Interviewer: The target is a DUF4240 domain-containing protein from Amycolatopsis: MGERFLWRLIATAREQSGPDTLAGVRRLLEEEAAPEVIRFHRELVGVHRRARGWDLLAAFGTLPGAGGIAGFADAISWLVLRGRRDFRRVLADPDELASWAVEPGEIAAAAGLLRAAPERLLPPHDPEEDRRVFEEAIRQALGVAEPAGPPPGEPLQTDRESLRRRYPRLVARYGLAAPDLMPGQR

The starting nanobody, numbered sequentially, is: QVQLVESGGGSVQAGGSLRLSCAASGNVNSLVIMGWFRQGPGKEREGVASINVRNGSTYYTDSVKGRFTISQDNAKNTIYLQMNSLKPEDTAMYFCAGSPLPIKDVLRAKSYFYWGRGTQVTVSS

The two are predicted to dock like this:
Amino acid sequence: MGERFLWRLIATAREQSGPDTLAGVRRLLEEEAAPEVIRFHRELVGVHRRARGWDLLAAFGTLPGAGGIAGFADAISWLVLRGRRDFRRVLADPDELASWAVEPGEIAAAAGLLRAAPERLLPPHDPEEDRRVFEEAIRQALGVAEPAGPPPGEPLQTDRESLRRRYPRLVARYGLAAPDLMPGQR
Amino acid sequence: QVQLVESGGGSVQAGGSLRLSCAASGNVNSLVIMGWFRQGPGKEREGVASINVRNGSTYYTDSVKGRFTISQDNAKNTIYLQMNSLKPEDTAMYFCAGSPLPIKDVLRAKSYFYWGRGTQVTVSS
């Protein structure tokens, strides 16, 4: 429901750690009690669910290294790490992603955001532990599954002309992939 | 939700013994780790001992090894701390804690979810 704790922690991490905001998030979570670490994760999953739409996915498809459907969670995490203002701006108009250069590997590096709370709380897999019991404890403790897969609803057309019409600034900045290489093309 | 209630605190002379109990109630089947923490006057709360209630593994802070023993009675949903060879430095409020998660830092207070109100242990010279 709420997102206030998430955005406050992100803002603090950005202020204290600058370009390595994810390291800042991990550092701040080390100081939080377990219930607050769980609250951070639940709010983050909620933001991810809210952001999963075909418009945003298609816009990320114009960026280097976004990874299509398989990389969508990483792309959303990358946007979250840019802070609340940039996040809301892009959700309102995904072509606003063109306002920044995205370096190769930058989106993939954000993969750790969804793992930060589990890594803070849970041990590595122990071979002596029952796998099923461990997985059930994670589900109970975190309260939600991580978001994955395609957005709900019908896919947008991702041919070159559709992308040029919908995201002119992104196309101008990053160009277009060949249509036969894009997921969802026939 | 889990409630934890400590008992067995009191005053003893140095060299003496005490046994603390912590009874768990509520959704006790969700518990994976339970432990004992203590806080002396003007000091931070520190881990003393913990036990994985599913597999019986035990952990102790260095200052209590050989003197304190954590144990469990699963039929009563209770853990115990047998404290022998007590020293004035052991004087503290002792707290029971629980976690519904397997946790990597089993003696770290910030890894625990449920807490009791504490029981006082005073060891006089």
């Amino acid at each position: 429901m709420g997102e206030r704790f998430l955005w406050r922690l992100i803002a603090t991490a950005r202020e204290q750690s600058g370009p390595d905001t994810l390291a800042g998030v991990r550092r701040l979570l080390e100081e939080e009690a377990a219930p607050e670490v769980i609250r951070f994760h639940r709010e983050l999953v909620g933001v991810h669910r809210r952001a999963r739409g075909w418009d945003l996915l298609a816009a990320f498809g114009t960026l280097p290294g976004a990874g299509g459907i398989a990389g969508f969670a990483d792309a959303i995490s990358w946007l979250v790490l840019r802070g609340r203002r940039d996040f809301r701006r892009v959700l309102a108009d995904p072509d606003e992603l063109a306002s920044w250069a995205v370096e190769p590997g930058e989106i993939a590096a954000a993969a750790g955001l969804l793992r930060a709370a589990p890594e803070r709380l849970l041990p590595p897999h122990d071979p002596e532990e029952d796998r099923r019991v461990f997985e059930e404890a994670i589900r109970q403790a975190l309260g939600v599954a991580e978001p994955a897969g395609p957005p709900p609803g019908e896919p947008l057309q991702t041919d070159r002309e559709s992308l040029r019409r919908r995201y002119p600034r992104l196309v101008a900045r990053y160009g277009l992939a060949a249509p036969d290489l894009m997921p969802g093309q026939r | 939700q889990v409630q934890l209630v400590e008992s067995g605190g009191g005053s003893v002379q140095a060299g003496g013994s005490l046994r603390l109990s912590c009874a768990a109630s509520g959704n006790v089947n969700s518990l994976v780790i339970m432990g004992w923490f203590r806080q002396g006057p003007g000091k931070e709360r520190e881990g003393v001992a913990s036990i994985n209630v599913r597999n019986g593994s035990t952990y102790y802070t260095d200052s209590v090894k050989g003197r304190f023993t954590i144990s469990q009675d699963n039929a009563k949903n209770t853990i115990y701390l047998q404290m022998n060879s007590l020293k004035p430095e052991d004087t503290a409020m002792y707290f029971c804690a629980g976690s519904p998660l397997p946790i990597k830092d089993v003696l770290r207070a910030k890894s625990y979810f449920y807490w009791g109100r504490g029981t006082q242990v005073t060891v006089s010279s």

Designer: All structures and binding changes here are computed, and none is confirmed by measurement.

Interviewer: How would you describe the impact of S30N on binding?

Designer: Negligible, the predictions suggest. Neither serine nor asparagine at this CDR1 position makes lasting contact with the target. The starting design remains our reference.

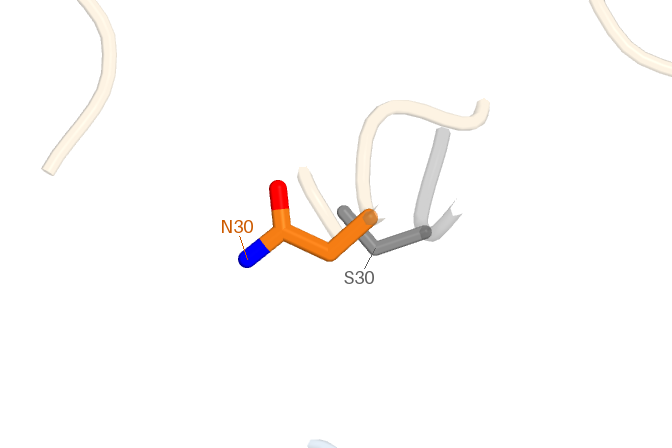
S30N, with the old side chain gray and the new one orange; target residues, blue in these close-ups, are too distant to appear here. Here and below, any dashes link polar atoms that lie close in one sampled model; some don't hold up in repeat predictions, and the text doesn't count them.

Interviewer: Is L101V/P102M, in CDR3, worth pursuing?

Designer: No, predicted binding is far worse. In the reference, Leu101 rests against the target's Leu122 and Ala141, and Pro102 against its Pro123. The variant has no reliable placement, and I can't separate the two substitutions' effects.

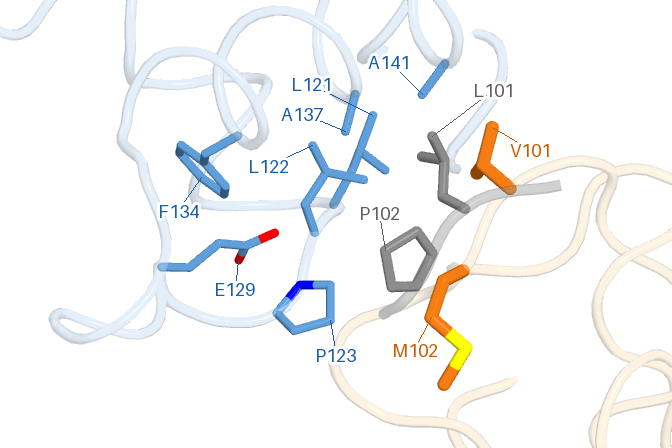
L101V/P102M near target residues Leu122, Pro123 and Ala141.

Interviewer: Is it true that S111N would leave binding unaffected?

Designer: No, predicted binding rises sharply. Ser111 in CDR3 only grazes the target's Ala34 and Arg120, whereas asparagine hydrogen-bonds to Arg120, probably thanks to its longer reach. The binder's Lys104 also gains a bond to that arginine's backbone. This becomes the reference.

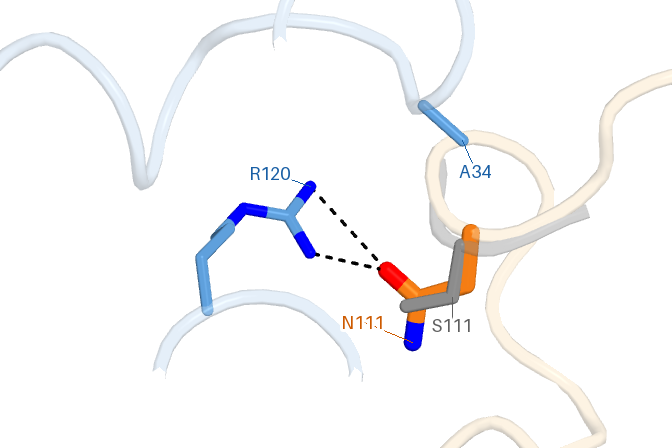
S111N with target residues Ala34 and Arg120.

Interviewer: Should S30N/P100F go into the affinity-maturation round?

Designer: Yes, the pair is predicted to boost binding. Pro100 in CDR3 touches just the target's Ala141, while phenylalanine covers a hydrophobic, helical patch of Ile38, Ala137, Ile138, Ala141 and Leu142. The binder's Asn30 now meets Ala141 too, although Leu101 leaves Ala137. Burying the ring plausibly helps, but the substitutions arrive together. Both join the reference.

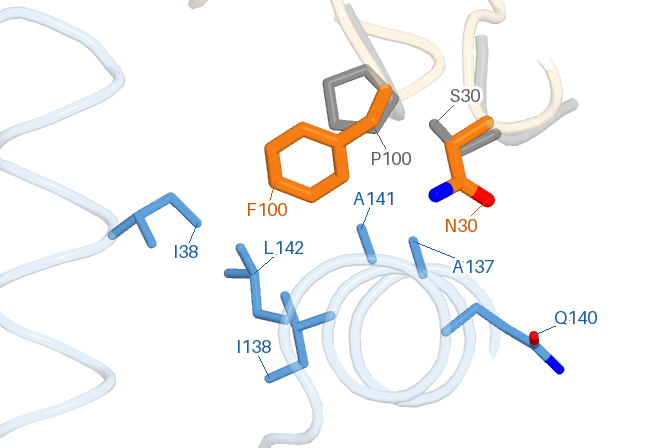
S30N/P100F with target residues Ile38, Ala137, Ile138, Ala141 and Leu142.

Interviewer: What impact does L101I have?

Designer: Negative, by the prediction. Leu101 now lies against the target's Leu121, Leu122 and Phe134, and isoleucine loses Leu122. The target's Pro123 also trades contact with the binder's Lys104 for Pro102. Branching nearer the backbone may fit less well, so leucine stays.

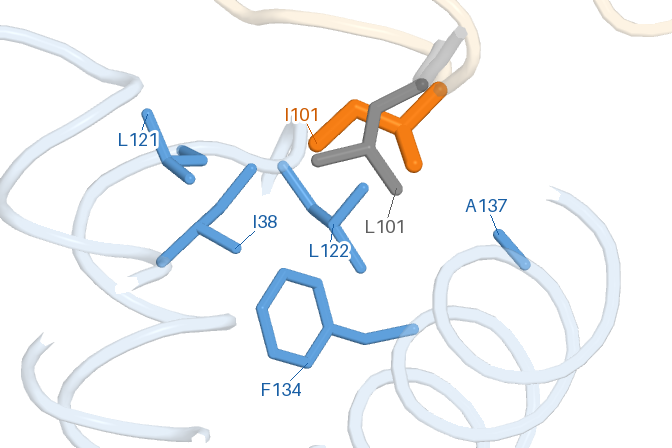
L101I with target residues Leu121, Leu122 and Phe134.

Interviewer: Is the P102I variant worth pursuing?

Designer: Not for binding, which is predicted to be unchanged. Proline contacts the target's Leu122 and Val133, while isoleucine merely brushes Leu121, Leu122 and Pro123. Small shifts elsewhere may compensate: the binder's Lys110 gains contact with Glu31, and its Phe113 swaps Ala34 for Leu142. Proline stays.

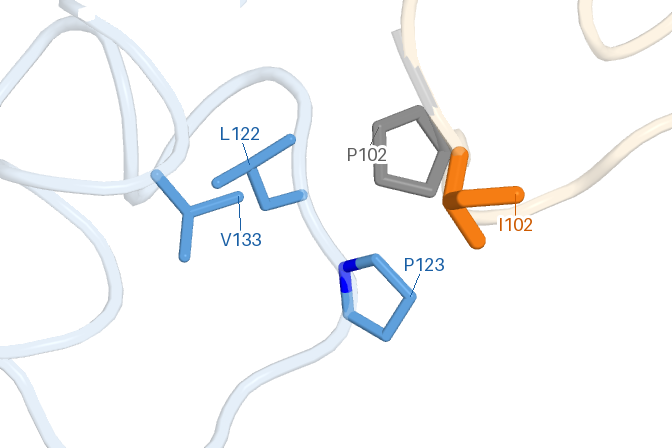
P102I with target residues Leu122, Pro123 and Val133.

Interviewer: Would Y112K leave binding unaffected?

Designer: No, computed binding drops steeply, and the variant finds no convincing position. Tyr112 in CDR3 hardly touches the target's Ala34 and Pro35, so its contacts don't explain this. Perhaps the ring supports the loop's shape. We keep it.

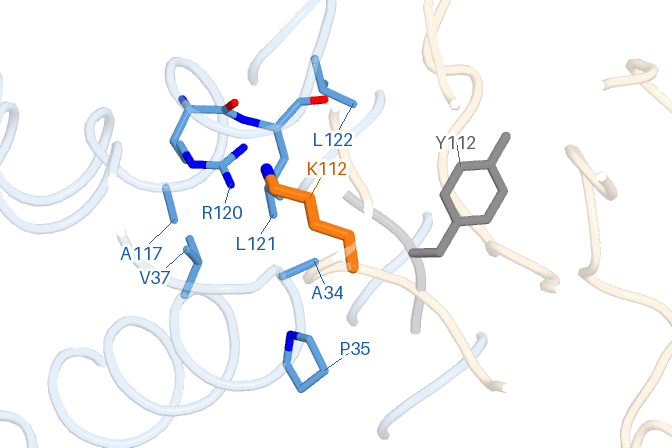
Y112K laid onto the reference's pose, near target residues Ala34, Pro35 and Arg120.

Interviewer: Should N30F go into affinity maturation?

Designer: It's optional, as predicted binding seems unaffected. Asn30 touches the target's Ala141, and phenylalanine adds Gln140, while the binder's Phe113 loses Ala34. Extra bulk here apparently offers little, so the reference keeps asparagine.

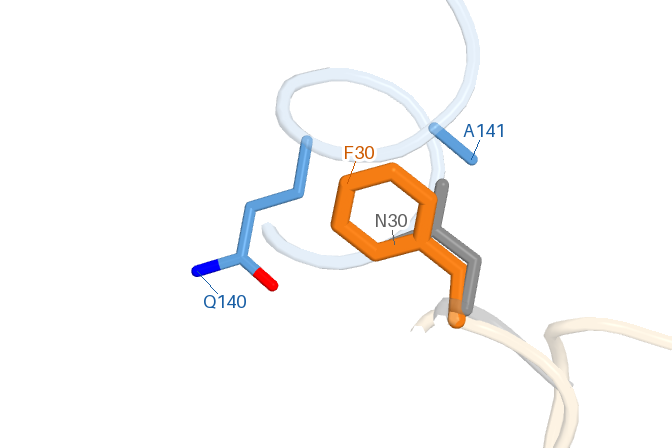
N30F with target residues Gln140 and Ala141.

Interviewer: How would you describe the impact of K104Y?

Designer: Strongly negative, according to the model. Lys104 in CDR3 lies along the target from Arg120 to Pro123, hydrogen-bonds to the backbone of Glu119 and Arg120, and pairs its own backbone with Leu121's. Tyrosine retains only contact with Leu122 and Pro123. A slender, positive side chain probably suits those backbone oxygens better, so lysine stays.

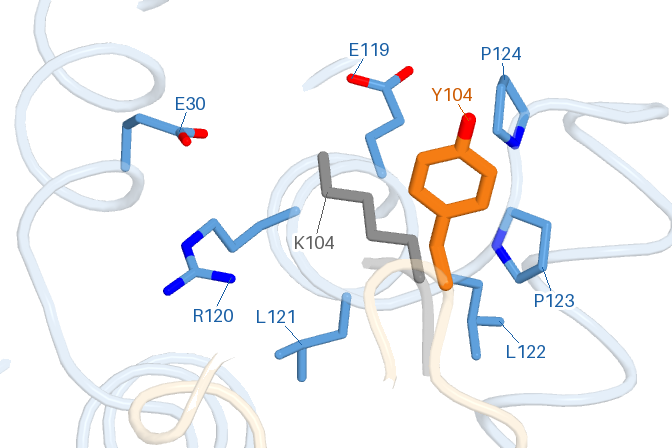
K104Y beside the target stretch from Glu119 to Pro124.

Interviewer: Is F100L/N111Y worth pursuing?

Designer: No, it is expected to bind far worse. It replaces both the ring covering the target's Ile38 patch and the amide bonded to Arg120. With no dependable model of the complex, I can't apportion the loss. Neither is kept.

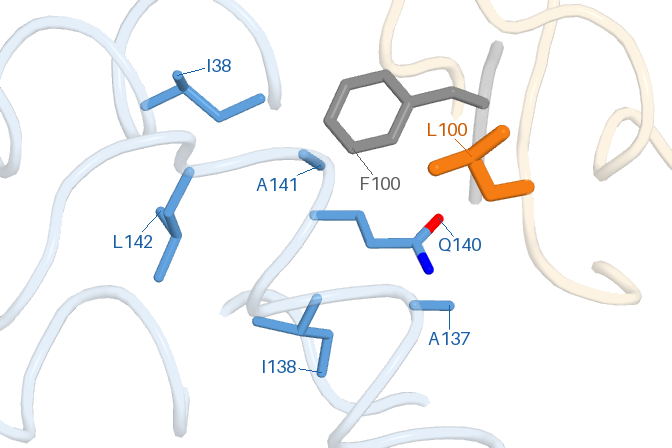
The F100L site of F100L/N111Y, with target residues Ile38, Ile138 and Leu142.

Interviewer: Is it true that F100V would leave binding unaffected?

Designer: No, predicted binding falls. Of the patch phenylalanine covers, valine reaches only the target's Ala141, and the binder's Asn30 loses its contact there. Being hydrophobic seems insufficient without the size to span the patch. Phe100 stays.

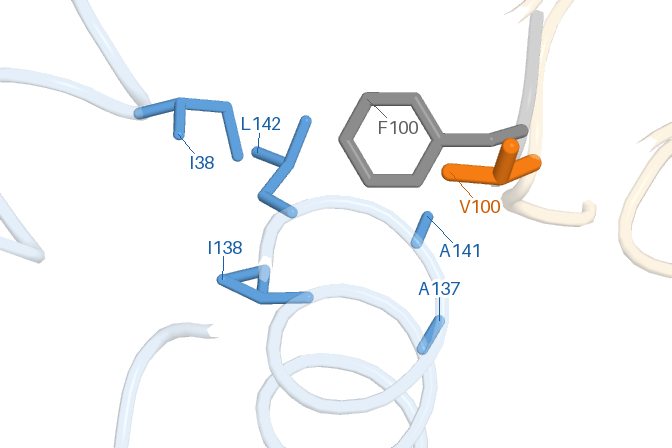
F100V with target residues Ile38, Ala137, Ile138, Ala141 and Leu142.

Interviewer: Should F113V go into affinity maturation?

Designer: Yes, modelled binding improves. Phe113 in CDR3 presses against the target's Ala34, Pro35 and Ile38, which valine only skims. Meanwhile the binder's Asn30 gains contact with Gln140 and a hydrogen bond to its backbone. Leu101 exchanges the target's Leu121 for Ile38, and Pro102 loses Val133. The smaller side chain may let the loops settle more favorably. This is the new reference.

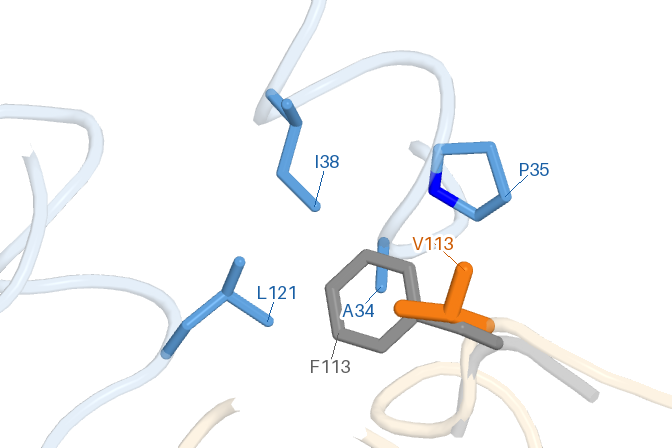
F113V with target residues Ala34, Pro35 and Ile38.

Interviewer: What is the impact of N111S?

Designer: Strongly negative, in the prediction. Asn111 bonds to the target's Arg120 and now touches Leu121, and restoring serine leaves the binder's placement uncertain. That supports the idea that the amide's reach matters, so asparagine stays.

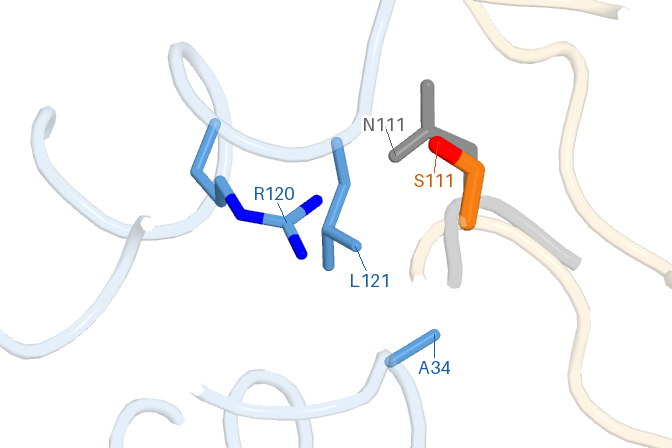
N111S with target residues Ala34, Arg120 and Leu121.

Interviewer: Is N111R/Y112N worth pursuing?

Designer: No, predicted binding is much weaker, with no trustworthy arrangement of the complex. The pair removes Asn111's bond to the target's Arg120 and the tyrosine near Ala34 and Pro35. Arginine might repel Arg120, but either substitution could be responsible. The reference stands.

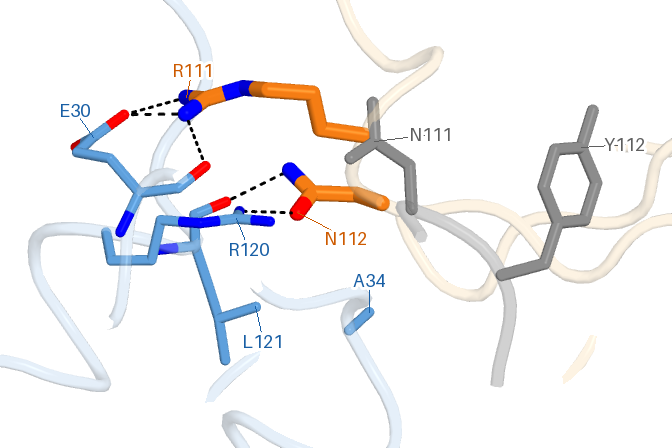
N111R/Y112N with target residues Glu30, Ala34, Arg120 and Leu121.

Interviewer: Would F100Y/K104E leave binding unaffected?

Designer: No, predicted binding drops heavily, and the binder sits differently. Tyr100 leaves the hydrophobic patch for the target's Pro123 and a hydrogen bond to Leu121's backbone. Glu104 forms a salt bridge with the target's Arg42, abandoning lysine's bonds to Glu119 and Leu121. The binder's Arg108 also loses its bond to Glu30's backbone, and Lys110 its salt bridge with Glu31. The added hydroxyl, the reversed charge or both could be the cause, and neither is kept.

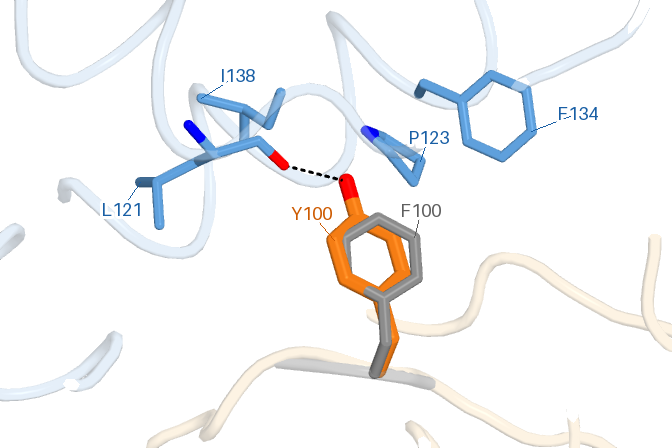
The F100Y site of F100Y/K104E, with the old binder laid onto the new pose near target residues Leu121, Pro123, Phe134 and Ile138.

Interviewer: Which design comes out best overall?

Designer: S30N/P100F/S111N/F113V, predicted to bind far better than the start, with a confidently modelled interface. Its sequence is: QVQLVESGGGSVQAGGSLRLSCAASGNVNNLVIMGWFRQGPGKEREGVASINVRNGSTYYTDSVKGRFTISQDNAKNTIYLQMNSLKPEDTAMYFCAGSFLPIKDVLRAKNYVYWGRGTQVTVSS

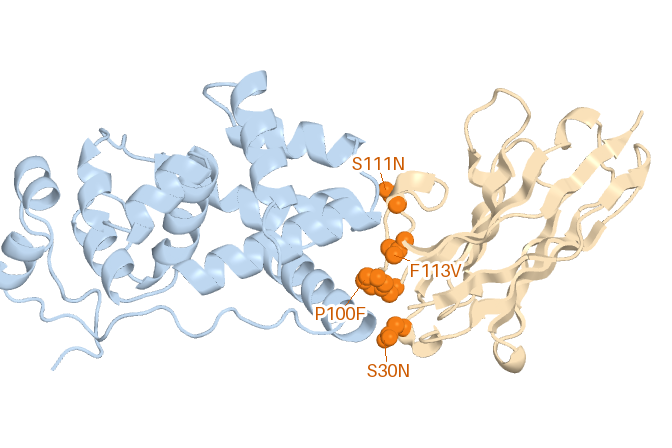
The final complex, with the target pale blue, the binder pale orange and side chains that differ from the start as orange spheres.

Interviewer: What does this target want from a binder?

Designer: The predictions favor a CDR3 that combines hydrophobic coverage with well-placed hydrogen bonds. Phe100 supplies a large nonpolar ring for the target's Ile38, Ala137, Ile138, Ala141 and Leu142, and Leu101 fits against Ile38, Leu122 and Phe134. Lys104 grips the target's backbone at Glu119 and Leu121, while Asn111 offers an amide to Arg120.

The binder's positive Arg108 and Lys110 pair with the target's Glu30 and Glu31, and its CDR1 residues Asn27 and Asn30 bond to the backbone of Ala141 and Gln140. Of these, only position 30 is varied, and it seems tolerant, as does 102. At 113, the smaller valine is preferred to phenylalanine.

The predictions argue against valine at 100, isoleucine at 101, tyrosine at 104, serine at 111 and lysine in place of Tyr112, even though that tyrosine scarcely meets the target.